# Fitting a nanobody to an arginine-rich helical surface

Arginine poses a mixed chemical problem: its tip is charged and seeks hydrogen bonds, while its stem can pack like a hydrocarbon. This site, on a Complex 1 LYR domain-containing protein from Agaricomycetes, set many arginines among aromatic and aliphatic side chains, and a nanobody had to accommodate them all. Every structure and every effect on binding described here came from a predictive model, with nothing measured.

Target sequence: MPPLSGLQRDVFAMYRRALRMAARKDPAKRADWTTFIRYTFRTRATSVGPRDIGAIEYLLRQGRKQLELYESPSVRDCSVTSEMHAWEEGRRRRWRNEEESR

Starting nanobody: QVQLVESGGGLVQAGGSLRLSCAASGSISSFDILGWYRQAPGKQRELVAVIINQAVILYADSVEGRSTISSDNAKNTVYLQLSSLKPEDTAVYYCNAEAVNPSRGGGLEDYWGQGTQVTVSS

Predicted starting complex, target first:
């Protein structure tokens, strides 16, 4: 059974790799890819307990397979739902309000 | 351009505690990765703690159980609480933030503070 710290390092590496993948997409598509990666990571990370080794390993394995597909040059678009858009706008709006109140 | 400024370092006796602060000039909730690293003399910079996507926290093995990373998004500040300090924790501690900015050409942008010295005496 791999140690928890090793799995969390793999999670970190995978998130960085996913962000770099989004950053390499066409300029018109980067915002959607970035939103997709941020939302997907957040929802999956909060769907498992921090010590649930089996679930974490499963999500890592699925995430690696998905990321290999997304890294293909032929994969240009991702599907960003209205829920993902609203989540990202809410995240950004909270910071705009905080900056303005200062 | 985001600026990060660390504070809270100093001289402390072994077994003591410190809270390090990192004040950011911009919004920290927009960063994908927020973290603390340290570098002891003659050693490479190493990860201490990181908050990933405001959802996952990772600690280095050497500080696990003795450290807590947190953020206060309203104050644009990241904290590192260190306890049960040992002489081997002596290092310059650096705040780090990373994000993709889609409008700036897509790289993972990386920001560092100037560092704050922590010295642990035996």
């Amino acid at each position: 059974m791999p140690p928890l710290s090793g799995l969390q390092r793999d999670v970190f590496a995978m998130y960085r790799r996913a962000l770099r993948m989004a950053a390499r997409k066409d300029p018109a598509k980067r915002a959607d890819w970035t939103t997709f990666i941020r939302y997907t990571f957040r929802t999956r990370a909060t769907s498992v307990g921090p010590r649930d080794i089996g679930a974490i390993e499963y999500l890592l394995r699925q995430g690696r397979k998905q990321l290999e597909l997304y890294e293909s040059p032929s994969v240009r678009d991702c599907s960003v739902t209205s829920e993902m858009h609203a989540w990202e706008e809410g995240r950004r709006r909270r910071w705009r309000n905080e900056e303005e109140s200062r | 351009q985001v600026q990060l400024v660390e504070s809270g370092g100093g001289l402390v006796q072994a077994g003591g505690s410190l809270r390090l602060s990192c004040a950011a000039s911009g919004s920290i909730s927009s960063f994908d990765i927020l973290g603390w690293y340290r570098q002891a003399p003659g050693k490479q910079r190493e990860l201490v703690a990181v908050i990933i996507n405001q959802a996952v926290i990772l600690y280095a093995d050497s500080v696990e159980g003795r450290s807590t990373i947190s953020s206060d998004n309203a104050k644009n500040t990241v904290y590192l609480q260190l306890s049960s300090l040992k002489p081997e924790d002596t290092a310059v501690y650096y705040c780090n933030a990373e994000a993709v900015n889609p409008s700036r050409g897509g790289g993972l942008e990386d920001y560092w503070g100037q560092g704050t010295q922590v010295t642990v005496s035996s």

Numbering runs sequentially along each chain, without an antibody scheme. Mutations always refer to the binder, and each trial was built on and compared with the best design so far.

## Trial 1: P to V at position 102, G to E at position 106

The calculation was indifferent to this pair, and the starting design stayed. In CDR3, proline had packed against target R30 and A31; valine lost A31 but added a backbone hydrogen bond to R30. Glutamate found no steady partner where glycine had grazed target A23.

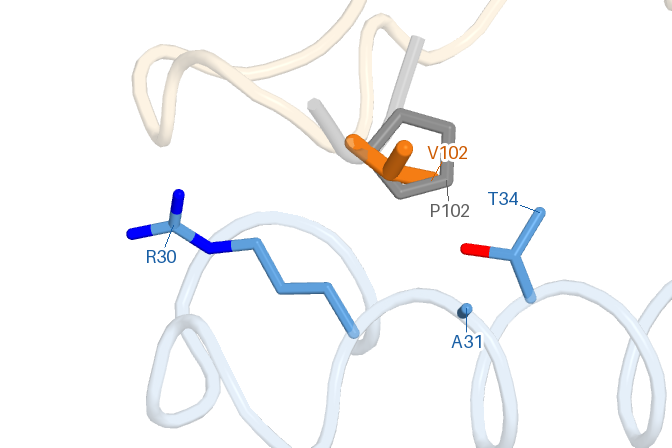
P to V at position 102 near target R30, A31 and T34, with the old side chain gray, the new one orange and target residues blue. Each close-up shows one of several predicted models, with close polar atoms joined by dashes; the description keeps to bonds found in a majority of the models.

## Trial 2: S to Y at position 29, N to V at position 53

This variant ranked worse and was dropped. Tyrosine in CDR1 gained packing on target W95. In CDR2, N53 had hydrogen-bonded to target Y15, R42 and the R38 backbone. Valine still packed nearby but lost those bonds, plausibly the larger cost.

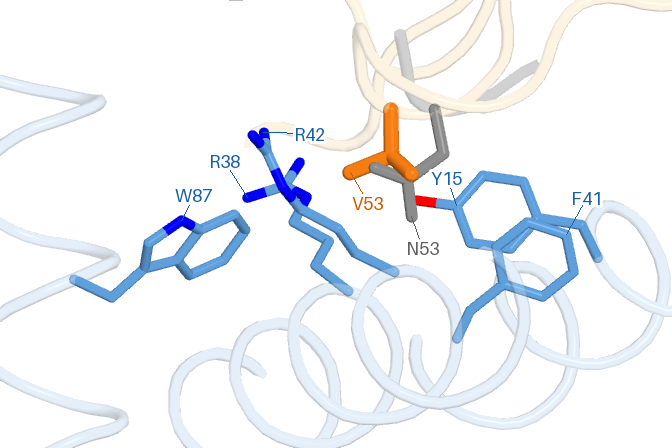
N to V at position 53, with target Y15, R38, F41 and R42.

## Trial 3: S to N at position 30, L to A at position 58

The modelled interface improved, making this the best design so far. Asparagine packed on target W95, which serine had only brushed. Alanine gave up target F12 but kept Q8 and R9, while binder Y59 gained a backbone hydrogen bond to R9 and binder D61 a salt bridge. The smaller residue may have let this edge settle closer, though neither mutation was tested alone.

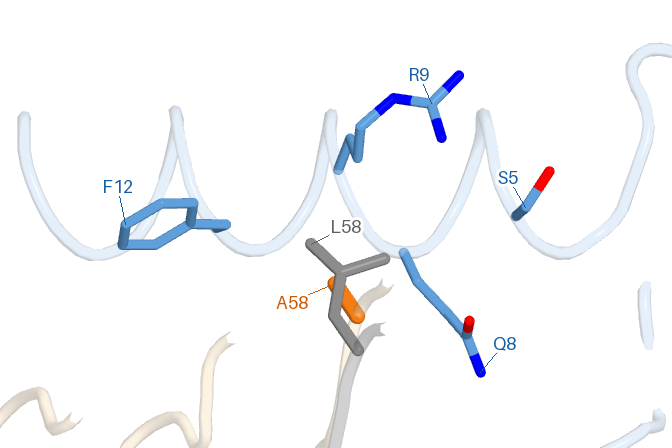
L to A at position 58, with target S5, Q8, R9 and F12.

## Trial 4: D to G at position 32, P to V at position 102

The calculation strongly disfavored these mutations and could not place the binder reliably. D32 in CDR1 had formed a salt bridge with target R38, hydrogen-bonded to Y15 and packed against Y15 and L19. Since V102 had been tolerated in trial 1, losing the aspartate was the likelier cause.

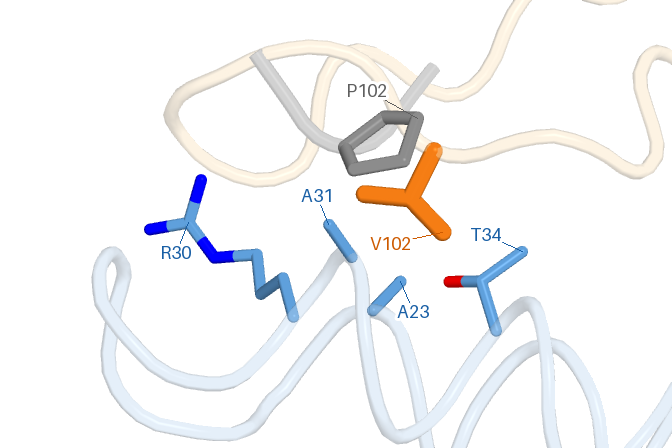
P to V at position 102, laid onto the earlier pose, with target A23, R30, A31 and T34.

## Trial 5: S to A at position 29, I to Y at position 57

The ranking hardly moved, so neither mutation was kept. Alanine lost the backbone hydrogen bond from position 29 to target R91. Tyrosine preserved isoleucine's bond to target Q8, a backbone contact that needed no particular side chain.

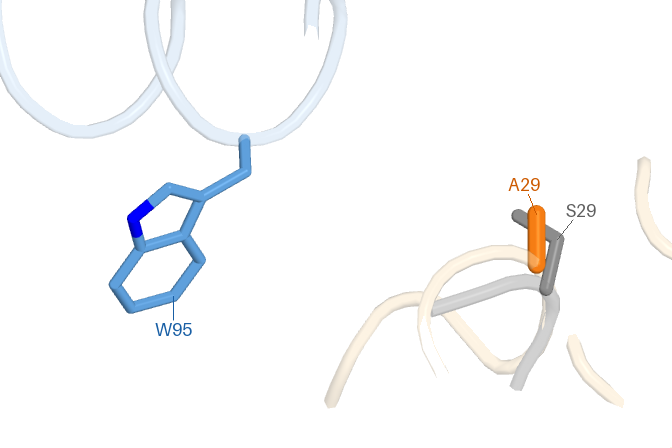
S to A at position 29, with target W95.

## Trial 6: S to K at position 27, R to W at position 104

These changes were expected to hurt binding and were discarded. Lysine packed on target W95 as serine had, and tryptophan found no lasting contact where arginine had skimmed target R30. The contacts did not explain the decline.

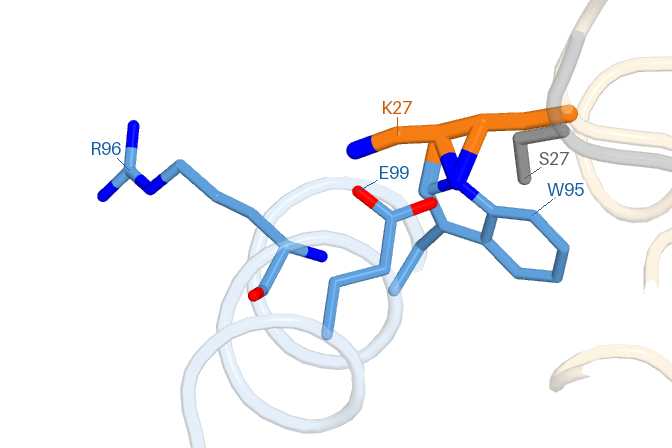
S to K at position 27, with target W95, R96 and E99.

## Trial 7: S to A at position 29, I to H at position 52

The modelled interface deteriorated sharply. A29 again lost the bond to target R91, but that had been tolerated in trial 5, pointing to position 52 in CDR2. Isoleucine had nestled against target F12, Y15 and F41; histidine traded F41 for V11, and binder N53 lost a hydrogen bond to target R42. A polar ring seemed ill suited to this aromatic cluster.

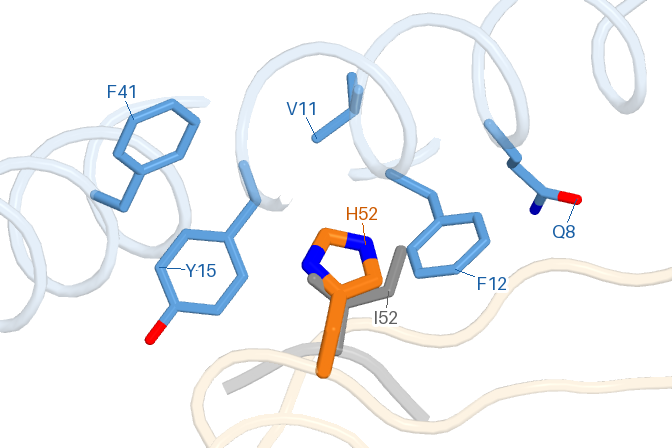
I to H at position 52, with target V11, F12, Y15 and F41.

## Trial 8: N to L at position 30, P to R at position 102

The pair ranked worse and was set aside. Leucine retained asparagine's packing on target W95. Arginine lost proline's contacts with target R30, A31 and T34, perhaps because a positive side chain was unwelcome beside R30.

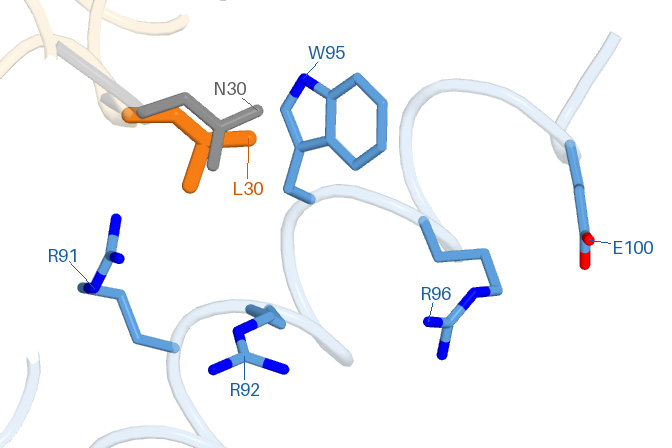
N to L at position 30, with target R91, R92 and W95.

## Trial 9: S to T at position 27, L to V at position 108

The calculation disfavored this variant despite its conservative changes. Threonine kept the packing on target W95. In CDR3, leucine had rested on target L19 and R20, whereas valine only grazed R20, apparently too short to cover the patch.

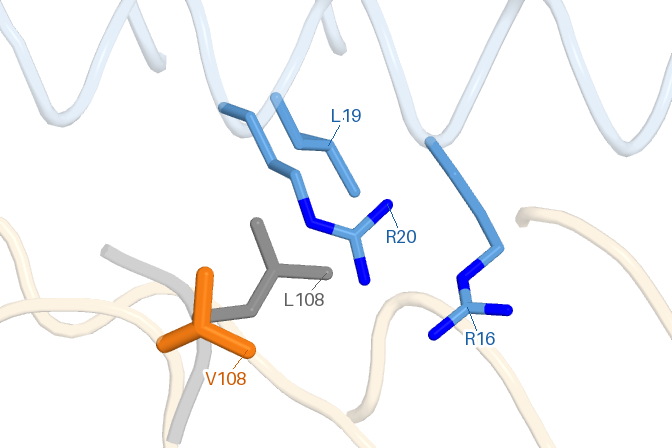
L to V at position 108, with target R16, L19 and R20.

## Trial 10: D to P at position 32, G to H at position 106

This design ranked far worse, with no dependable binding geometry. G106 had made only glancing contact with target A23, while proline removed the carboxylate that had engaged target Y15 and R38. Suspicion again fell on position 32, although histidine could have contributed.

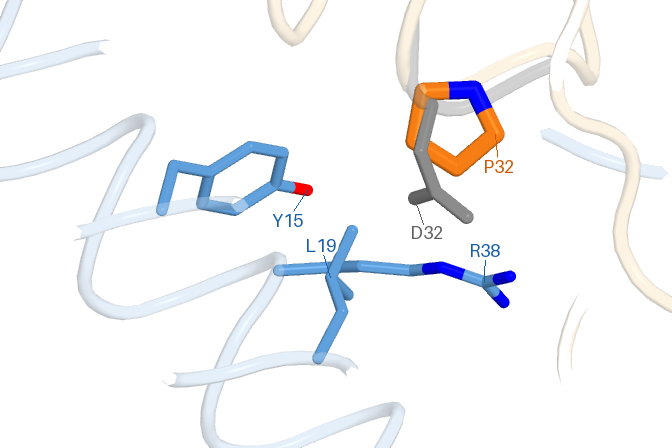
D to P at position 32, laid onto the earlier pose, with target Y15, L19 and R38.

## Trial 11: S to G at position 29, I to E at position 33

A large loss of binding was predicted. Glycine lost the backbone bond to target R91. In CDR1, glutamate kept isoleucine's packing on target F12 and R16 and even added a salt bridge to R16. Burying charge beside F12 may have cost more than that bridge returned.

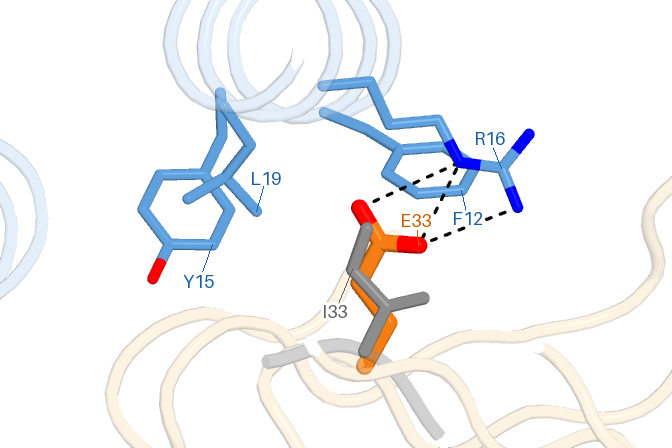
I to E at position 33, with target F12, Y15, R16 and L19.

## Trial 12: G to N at position 105, L to E at position 108

Here the modelled interface deteriorated greatly. Asparagine lost glycine's faint contact with target R30. Glutamate left the target L19 and R20 surface that leucine had covered and packed on A23 without forming a salt bridge. As in trial 9, hydrophobic reach at 108 appeared to matter.

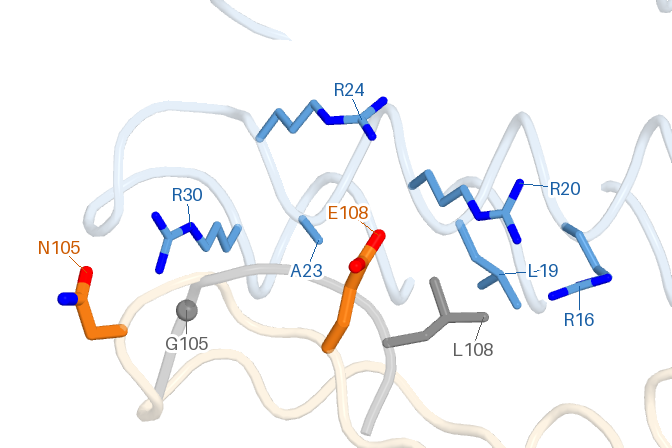
L to E at position 108 and G to N at position 105, with target L19, R20, A23 and R30.

## Trial 13: V to L at position 100, G to Y at position 106

The calculation favored this pair, which joined N30 and A58 in the best design so far. Leucine kept valine's packing on target L19, A23 and T34 and its backbone bond to R38. Tyrosine, far larger than glycine, lay against target R30, A31 and T34, taking over the first two from binder P102. Meanwhile, binder S27 and S29 gained hydrogen bonds to target E98 and R94, respectively. The ring offered a plausible explanation, but the gain belonged to the pair.

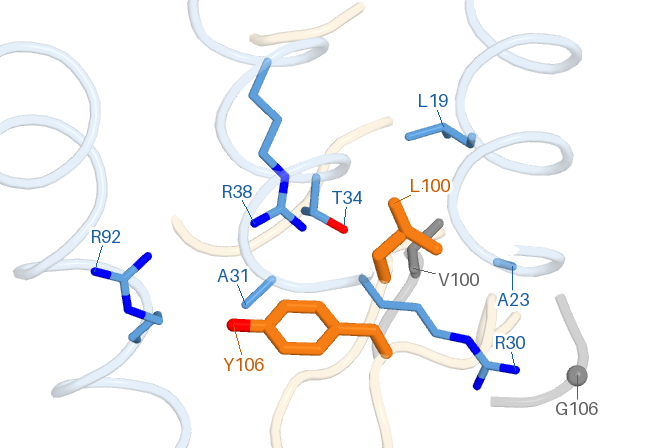
V to L at position 100 and G to Y at position 106, with target L19, A23, R30, A31, T34 and R38.

## Trial 14: Y to R at position 59, R to K at position 104

The variant ranked worse and was not kept. Position 59 retained its backbone bond to target R9, and position 104 had no stable partner before or after. Binder CDR1 lost contacts with target R91 and R94, for no evident local reason.

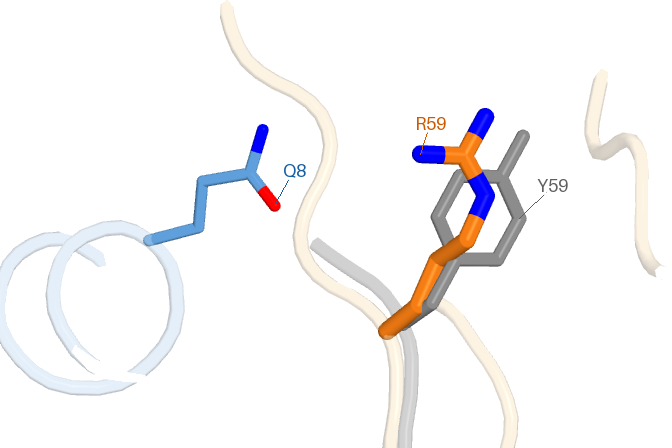
Y to R at position 59, with target Q8.

## Trial 15: Y to V at position 59, Y to S at position 106

Replacing both tyrosines was expected to hurt. Valine lost the backbone bond to target R9. Serine abandoned target R30, A31 and T34, and binder P102 returned to R30 and A31. This fitted a useful role for the ring at 106, though either mutation could have mattered.

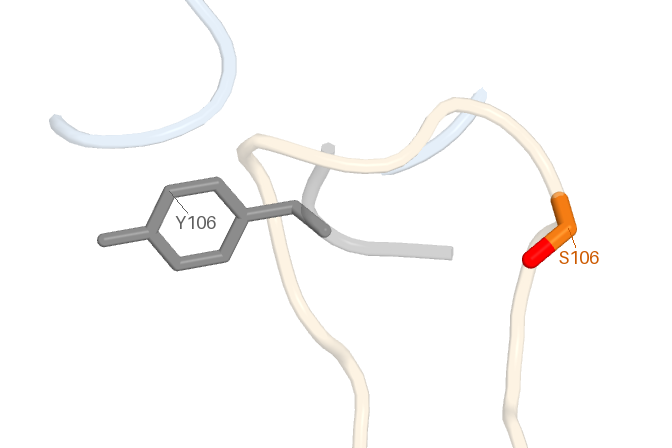
Y to S at position 106, with the old binder laid onto the new pose and no target residue close enough to draw.

## Trial 16: I to F at position 33, N to W at position 53

These mutations were heavily disfavored, and no trustworthy complex emerged. I33 had fitted against target F12, Y15 and L19, while N53 had hydrogen-bonded to target Y15, R38 and R42. The bulky rings may have crowded the centre while dismantling that polar network.

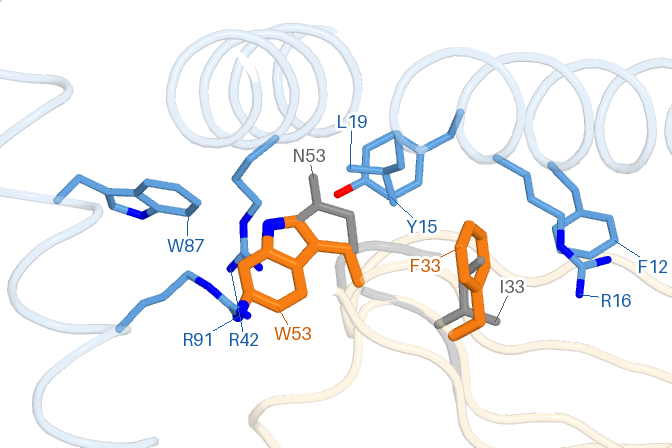
N to W at position 53 and I to F at position 33, with target F12, Y15, L19 and R42.

## Trial 17: I to G at position 33, Y to V at position 59

This pair ranked far worse and left the binder's placement uncertain. V59 had still allowed a defined complex in trial 15, despite losing its bond to target R9. That implicated glycine, which had no side chain to fill the space beside target F12, Y15 and L19.

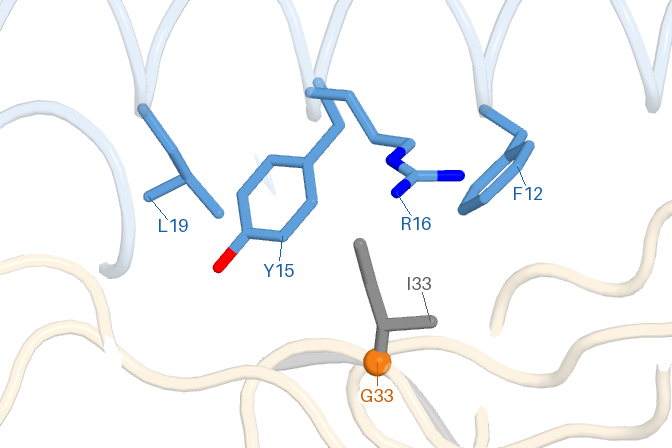
I to G at position 33, with target F12, Y15, R16 and L19.

## Trial 18: D to S at position 32, Y to L at position 111

The calculation strongly disfavored the variant and found no convincing arrangement. Y111 in CDR3 had only brushed target W95. Serine could hydrogen-bond but lacked aspartate's charge for target R38. Like glycine and proline at 32, it accompanied a large decline, though always alongside another mutation.

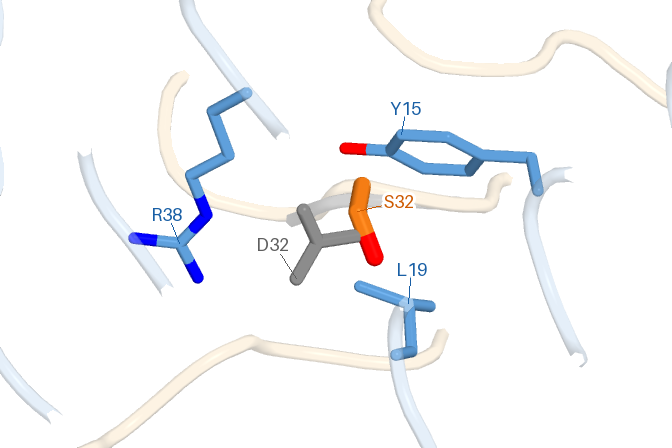
D to S at position 32, laid onto the earlier pose, with target Y15, L19 and R38.

## Trial 19: G to K at position 26, A to D at position 99

The modelled interface deteriorated badly. Position 26 remained peripheral, now grazing target E99. Aspartate formed a salt bridge with target R38, which alanine had scarcely reached, but binder CDR1 lost contacts with target R91 and R94. The new acid may have competed with binder D32 for R38.

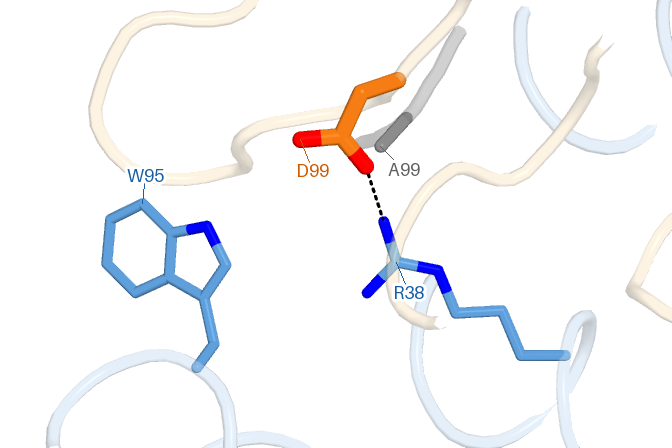
A to D at position 99, with target R38 and W95.

## The final design and what this target wants

The best design overall came from trial 13. Carrying N30, A58, L100 and Y106, it ranked far better than the start and had a confidently predicted interface.

Final nanobody: QVQLVESGGGLVQAGGSLRLSCAASGSISNFDILGWYRQAPGKQRELVAVIINQAVIAYADSVEGRSTISSDNAKNTVYLQLSSLKPEDTAVYYCNAEALNPSRGYGLEDYWGQGTQVTVSS

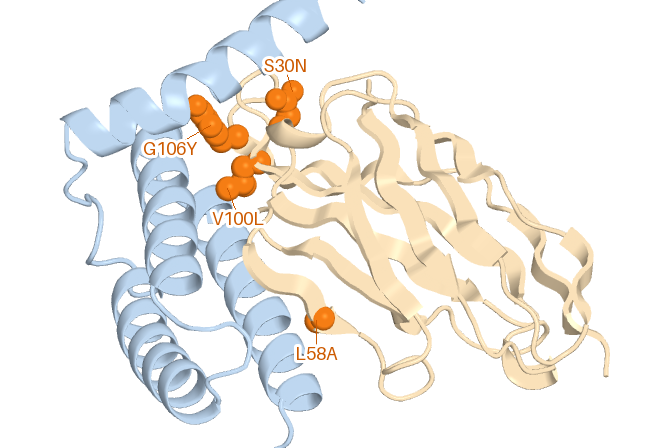
The final complex, with the target pale blue, the binder pale orange and side chains that differ from the start as orange spheres.

The predictions favored a hydrophobic centre with precisely placed polar partners, although paired mutations left individual roles inferred. Binder positions 33 and 52 suited isoleucine-like side chains against target F12 and Y15. Position 32 called for aspartate facing target Y15 and R38, and position 53 for asparagine bonding to Y15, R38 and R42.

Around that centre, the calculation favored leucines at binder positions 100 and 108 over target L19, tyrosine at 106 against target R30, A31 and T34, and asparagine at 30 by target W95, together with a small residue at 58 by target R9. Designs fared poorly when they shrank, enlarged or charged the central hydrophobic residues, or removed the polar anchors. Even among so many arginines, a new salt bridge was no guarantee of better predicted binding.